Tuning a nanobody against a bacterial SPW repeat protein

The target is a bacterial SPW repeat-containing integral membrane domain-containing protein: MDQPISRRQHAIPEFTMIPSIAAAPAAFGFTHDKTASTLCYVLSGTALLSALFTRAEWGAVKVIPYKTHLALDAVSGLTALAAPWLFGFAKNTRARNAFLAMGAIASIVTALSRPEEMPKYRTR

The starting binder is a nanobody, numbered sequentially along its chain: QVQLQESGGGLVQAGGSLRLSCAVSGITSSIGAEYWYRQAPGKQRELVAIIIPGVYTFYADSAKGRFTISRDNTKNTVYLQMDNLKPEDTAVYYCNAVTIRNDYWGQGTQVTVSS

Structure prediction before any mutation:
């Protein structure tokens, strides 16, 4: 698979999606659905923490290997895709569609991201 | 053709200020992030600051509290305001414009801080 998104480029979708996911309940009109809304806030918050702790140029506390960060992004994307059925809000069309869109975007970006660590942290 | 043109470098006394500019030409969209790097003689290039407009800024420890990164989207120009400059800030400063598809670098601008 061709993986064109470099580690430095990955910051763009990462930091854009974090606030977008938190805004999704208001933007898609499902703030009344407490389960779906809370999950957005949890996903956004955990993504922010993961990003800030990543061994990348844009990470504030460089602890988590970048490959691990990408794995966490993949889990988050797949979780978002499954969440309407796992958490029982699949009949809420607005919430379901928002989670499917966000999960698809996160999963695609992660799949296209090159899993190369910063040179400083490479073990070969 | 995409070009990045840094300007605003020069010679300044310690404690002084400079404002670096990085103007991007030849592209009208999709600059998603800008990075500033610097390289002192005999040292490796190091990150100074990052901006993702409206979303995220980051400063290396050496720059925190003294440097401010900003962007004028209408001019497609990124600024690095450098205050309280020290001789150890002497370096060639490079701007780096990053999109999802491409990674563009400027030629660099010399900053020299005399004591």
């Amino acid at each position: 698979m061709d993986q064109p998104i470099s580690r430095r480029q990955h910051a763009i979708p990462e930091f854009t999606m974090i606030p977008s996911i938190a805004a999704a309940p208001a933007a898609f009109g499902f703030t009344h659905d407490k389960t779906a809304s809370t999950l957005c806030y949890v996903l956004s918050g955990t993504a922010l923490l993961s990003a800030l702790f990543t061994r990348a140029e844009w990470g504030a506390v460089k602890v988590i290997p970048y490959k691990t960060h990408l794995a966490l992004d993949a889990v988050s994307g797949l979780t978002a895709l499954a969440a309407p059925w796992l958490f029982g809000f699949a009949k809420n069309t607005r919430a379901r569609n928002a989670f499917l869109a966000m999960g698809a975007i996160a999963s695609i970006v992660t799949a296209l991201s090159r899993p190369e660590e910063m040179p400083k942290y490479r073990t070969r | 053709q995409v070009q990045l043109q840094e300007s605003g470098g020069g010679l300044v006394q310690a404690g002084g200020s400079l404002r670096l500019s990085c103007a991007v030409s030849g592209i009208t969209s999709s600059i998603g992030a800008e990075y500033w790097y610097r390289q002192a003689p005999g040292k490796q290039r190091e990150l100074v600051a990052i901006i993702i407009p409206g979303v995220y800024t980051f400063y290396a420890d050496s720059a925190k509290g003294r440097f401010t990164i900003s962007r004028d989207n209408t001019k497609n120009t990124v600024y690095l305001q450098m205050d309280n400059l020290k001789p150890e800030d002497t370096a060639v400063y490079y701007c780096n414009a990053v999109t999802i598809r491409n990674d563009y670098w400027g030629q660099g601008t010399q900053v020299t801080v005399s004591s």

All structures and changes in binding described here are computed predictions, not measurements.

How would G32->S, in the binder's CDR1, change engagement with the target? It is predicted to weaken engagement greatly. G32 only grazes target I12, yet with serine there the binder has no reliable modelled position. So light a contact does not explain the loss, though the loop may need glycine's small size or backbone freedom.

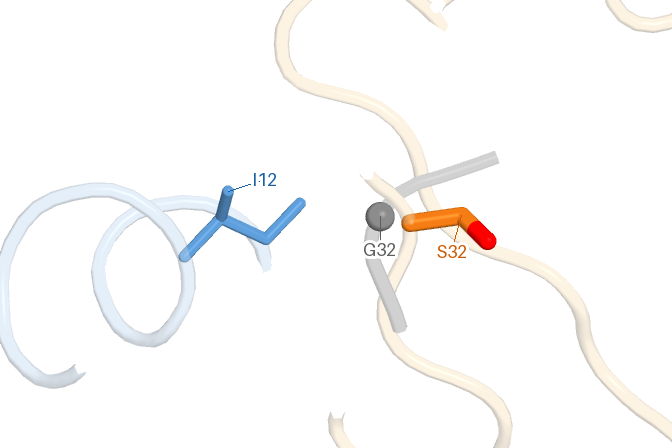
G32->S beside target I12, with the old side chain in gray, the new one in orange and target residues in blue. Each close-up shows one of several predicted models, with close polar atoms joined by dashes; the text follows the consensus of the predictions, so the two can differ.

What's the verdict on T99->I in CDR3? Unfavourable, with much weaker predicted binding. Position 99 hydrogen-bonds to target Q9 through its backbone, and isoleucine keeps that bond. However, binder I100 loses its own backbone bond to Q9, while binder R101 gains contact with target P4. The substitution may disturb how the loop sits.

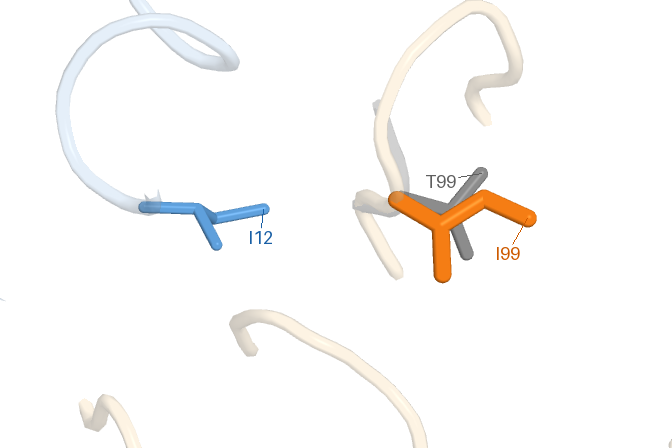
T99->I, shown with target I12.

Can I100->P in CDR3 be regarded as beneficial? No, it is predicted to be highly detrimental. I100 lies against target I5, I12 and P13 and makes a backbone hydrogen bond to target Q9, whereas proline only brushes Q9 and I12. Proline has less reach and no backbone NH to donate, which plausibly accounts for both losses.

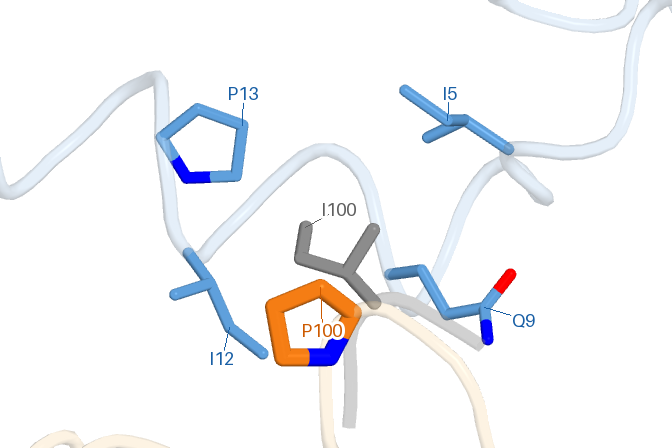
I100->P among target I5, Q9, I12 and P13.

After Y56->E in CDR2, does binding go down? Yes, predicted binding falls steeply. Y56 rests on target F15 and L52 and hydrogen-bonds to the backbone of target W58. The glutamate mutant cannot be placed with confidence, probably because a charged side chain is a poor substitute for an aromatic ring on this hydrophobic patch.

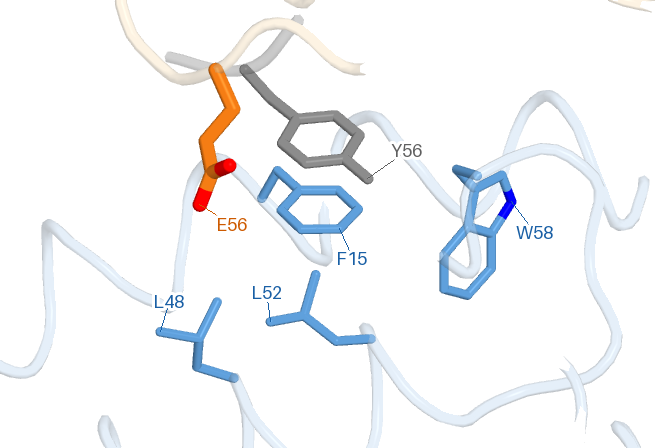
Y56->E with target F15, L48, L52 and W58.

After I52->T in CDR2 and N96->V in CDR3, does the binder hold the target more or less avidly? Apparently neither, as predicted binding looks about the same. T52 keeps isoleucine's contact with target F15 but not with target A11, and V96 gives up asparagine's hydrogen bond to target R8.

Elsewhere, binder Y37 gains a hydrogen bond to R8, and binder Y35 and P53 meet target E57 and I12, respectively. Binder V55 leaves target F15, binder F58 leaves target A60, and binder I100 loses its backbone bond to target Q9. Gains and losses may cancel, and the starting design remains the running best.

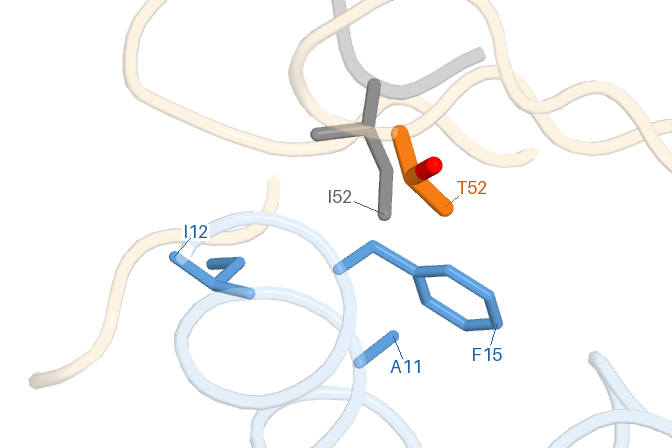
I52->T with target A11, I12 and F15.

Is the effect of V98->H in CDR3 on affinity positive, negative or null? Strongly negative, according to the prediction. V98 sits against Q9 in a target helix, and with histidine no dependable binding arrangement emerges. A rigid, polar ring may fit badly where a small aliphatic side chain sat.

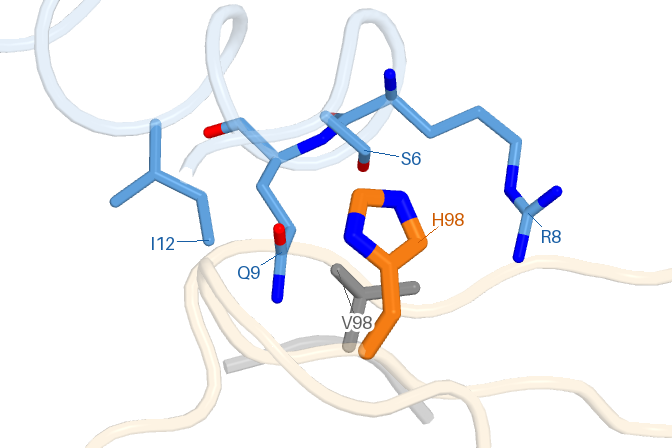
V98->H laid onto the earlier design's pose, with target S6, R8, Q9 and I12.

How would Y56->V change the binder's engagement? It weakens modelled engagement sharply. Valine still touches target F15 but loses target L52 and the hydrogen bond to the backbone of target W58. The binder also shifts, and its F58 comes away from target A60. Being hydrophobic seems insufficient for a side chain this short.

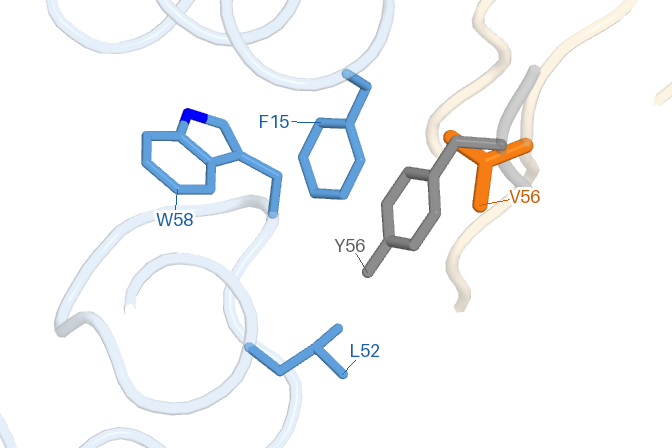
Y56->V with target F15, L52 and W58.

And what's the verdict on Y56->L? Unfavourable, as binding is expected to be far weaker. Leucine, too, keeps only target F15 of tyrosine's partners, while binder I52 loses target A11 and binder F58 loses target A60. Together, the substitutions at 56 suggest that the site needs tyrosine's ring, its hydroxyl or both.

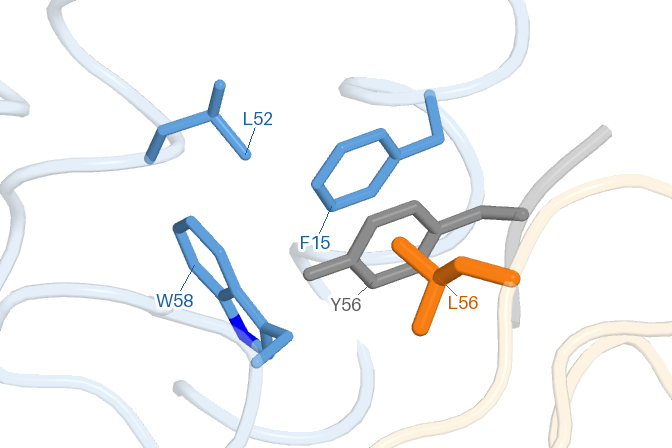
Y56->L with target F15, L52 and W58.

Can the CDR2 pair I50->L and F58->N be regarded as beneficial? Yes, it is predicted to improve binding. L50 lies against target W58 as isoleucine did. N58 trades phenylalanine's contact with target A60 for a hydrogen bond to the backbone of target G59. Binder Y35 also gains target E57, while binder A33 loses target I12.

A small amide may suit the exposed backbone of this target loop, but neither substitution is tested alone, so neither can take the credit. Both carry forward in the new running best.

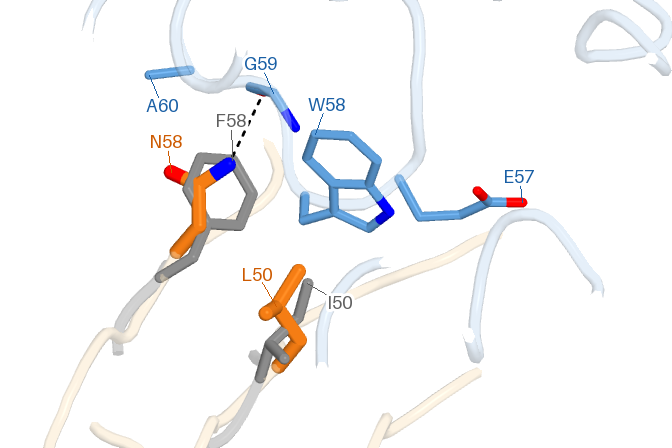
I50->L and F58->N with target E57, W58, G59 and A60.

Does binding go down after G32->Y? Yes, the computed drop is large. Tyrosine, for all its size, only skims target I12, as glycine did. Binder I31 gains contact with target T16 and binder N58 bonds to the backbone of target E57, but binder N102 loses a backbone hydrogen bond to target Q9. With both a small and a large replacement faring badly, glycine may matter for the loop's shape.

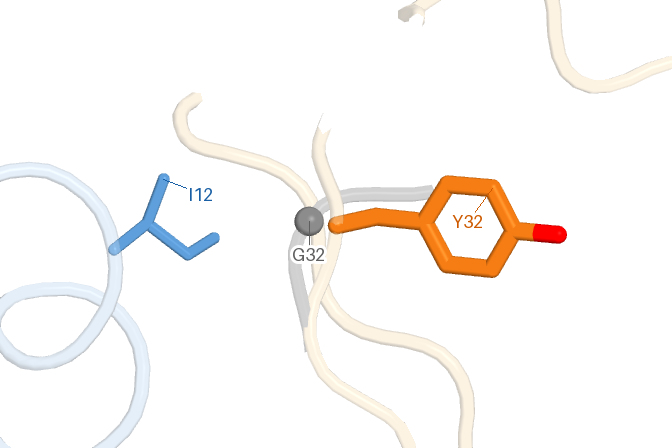
G32->Y beside target I12.

After V98->L, does the binder bind more or less avidly? More avidly, the prediction suggests. Leucine keeps valine's contact with target Q9 and also reaches target R8, while binder A33 regains target I12. The longer, flexible side chain probably fits along the nonpolar stems of R8 and Q9 in a way that histidine cannot. L98 joins the running best.

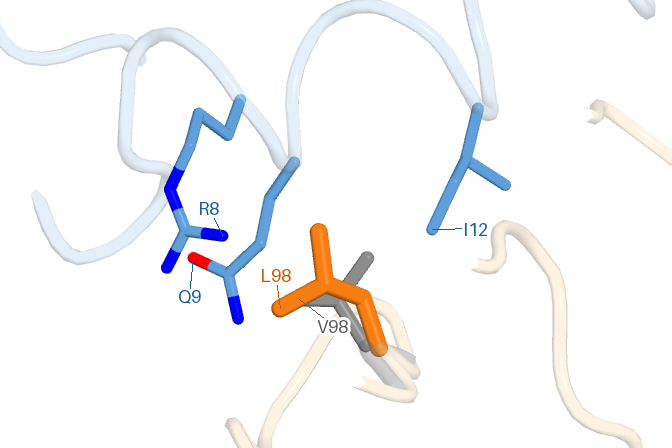
V98->L with target R8, Q9 and I12.

Is the effect of L98->I with T99->S positive, negative or null? Negative for predicted affinity. I98 retains target R8 and Q9 and adds target I12, and S99 keeps the backbone hydrogen bond to Q9. The contacts do not explain the decline, and touching an extra residue evidently need not mean a better fit.

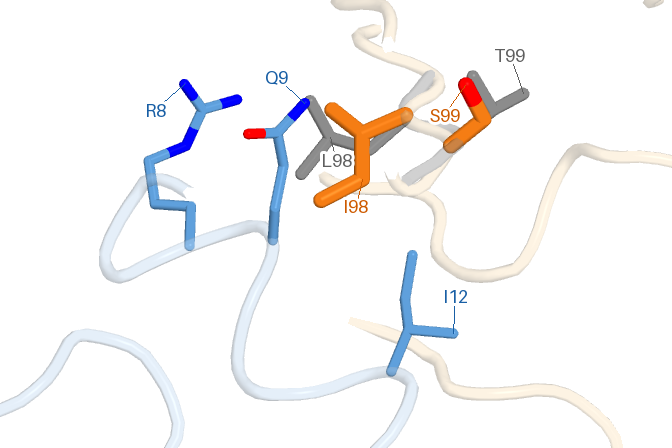
L98->I and T99->S with target R8, Q9 and I12.

How would L98->I with D103->V, also in CDR3, change engagement? The pair is expected to weaken it severely. I98 keeps leucine's partners, but the salt bridge from binder D103 to target R8 disappears, leaving valine in only faint contact with target R8 and Q9. A new hydrogen bond from binder Y37 to R8 does not rescue the mutant. Losing the charge pair is a likely cost, although two residues change at once.

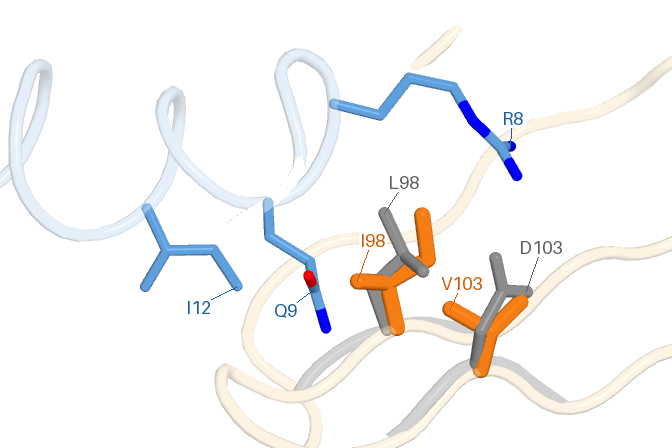
L98->I and D103->V with target R8, Q9 and I12.

What's the verdict on L98->I alone? Unfavourable, with weaker predicted binding. Both isomers touch target R8 and Q9, so the contacts offer no explanation. Isoleucine, like valine, branches next to the backbone, which may suit this spot less well than leucine's shape. The loss is milder than when D103->V is included, which supports a role for the salt bridge. The running best keeps L98.

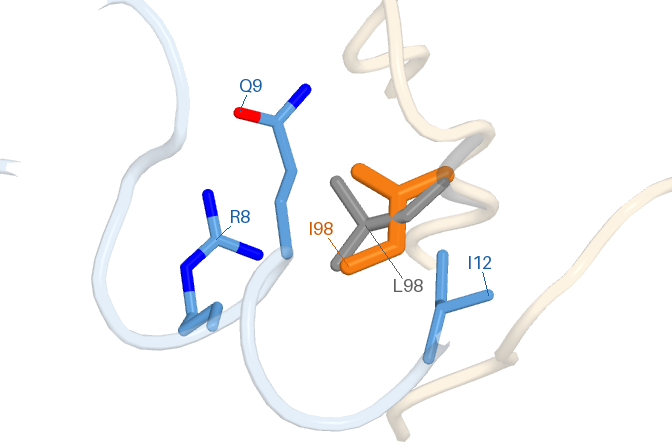
L98->I with target R8, Q9 and I12.

Can I52->M with L98->Y be regarded as beneficial? No, the pair is computed to be very detrimental. In the running best, I52 meets target A11 and F15, and L98 meets target R8 and Q9, but this mutant finds no trustworthy placement. A ring at 98 may be hard to accommodate, as histidine suggests, though methionine could share the blame.

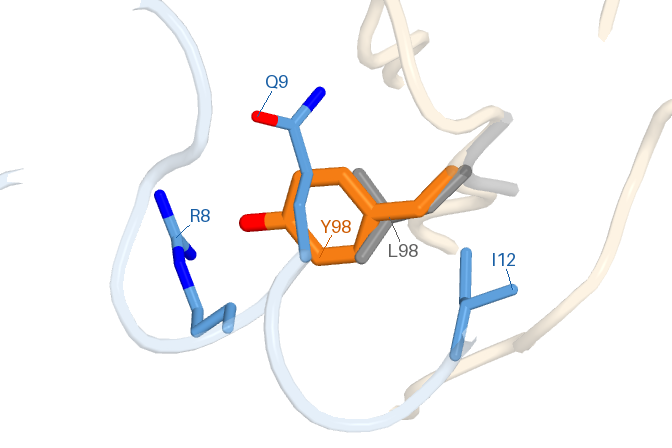
L98->Y with target R8, Q9 and I12.

After Y35->L in CDR1 and Y56->F in CDR2, does binding go down? Yes, it is predicted to fall. Y35 hydrogen-bonds to the backbone of target R8 and lies against R8 and target E57, whereas leucine hardly reaches R8. F56 preserves the ring's contacts with target F15, L52 and W58 but lacks the hydroxyl to bond to the W58 backbone.

Binder A33 also loses target I12, and binder I100 gains I12 while losing target I5. Either missing tyrosine could matter, and this mutant cannot separate them.

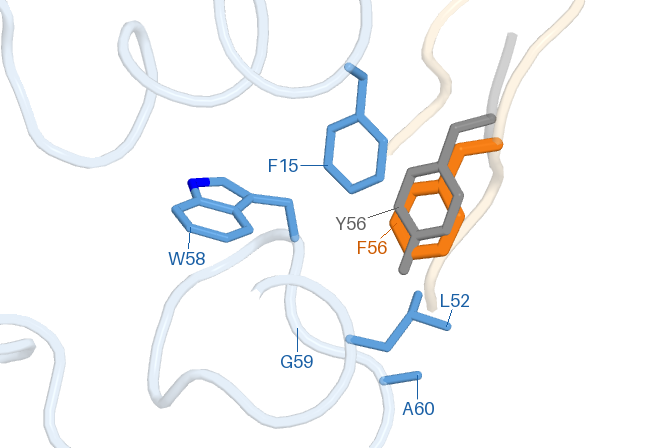
Y56->F with target F15, L52, W58, G59 and A60.

With P53->N in CDR2, does the binder hold on more or less avidly? More avidly, as modelled. Proline makes no lasting contact with the target, while asparagine hydrogen-bonds to the backbone of target I12 and to target T16. These new bonds to the helix seem to outweigh the lost contact between binder V55 and target F15, and N53 is kept.

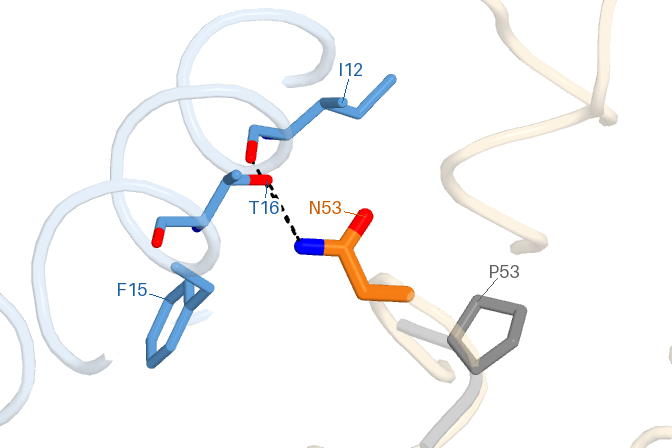
P53->N with target I12, F15 and T16.

The best design overall combines I50->L, P53->N, F58->N and V98->L. Its interface is modelled with confidence, and it is predicted to bind far better than the starting design.

Its sequence is: QVQLQESGGGLVQAGGSLRLSCAVSGITSSIGAEYWYRQAPGKQRELVALIINGVYTNYADSAKGRFTISRDNTKNTVYLQMDNLKPEDTAVYYCNALTIRNDYWGQGTQVTVSS

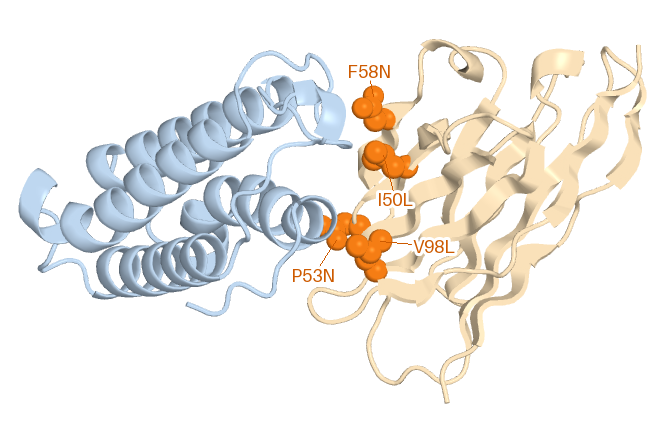
The whole final complex, with the target in pale blue, the binder in pale orange and the side chains that differ from the start as orange spheres.

What, then, does this target want from a binder? Around target R8 and Q9, the predictions favour an acidic residue at binder position 103 for the salt bridge, and leucine at 98 over valine or isoleucine. They favour a CDR3 whose backbone bonds to Q9 from T99, I100 and N102, with the I100 side chain covering target I5 and P13. Binder Y35 and N96 also hydrogen-bond to R8, though N96 appears replaceable, at least alongside I52->T.

In CDR2, the predictions favour tyrosine at 56 against target F15, L52 and W58, and a small hydrogen-bonding side chain, asparagine, at 53 facing target I12 and T16. Binder L50 and N58 are favoured as a pair, offering nonpolar contact and a hydrogen bond to the target loop from E57 to G59.

In the binder, the predictions argue against replacing G32, and against isoleucine at 99, proline at 100, a charged or aliphatic residue at 56, a ring at 98 and loss of the negative charge at 103.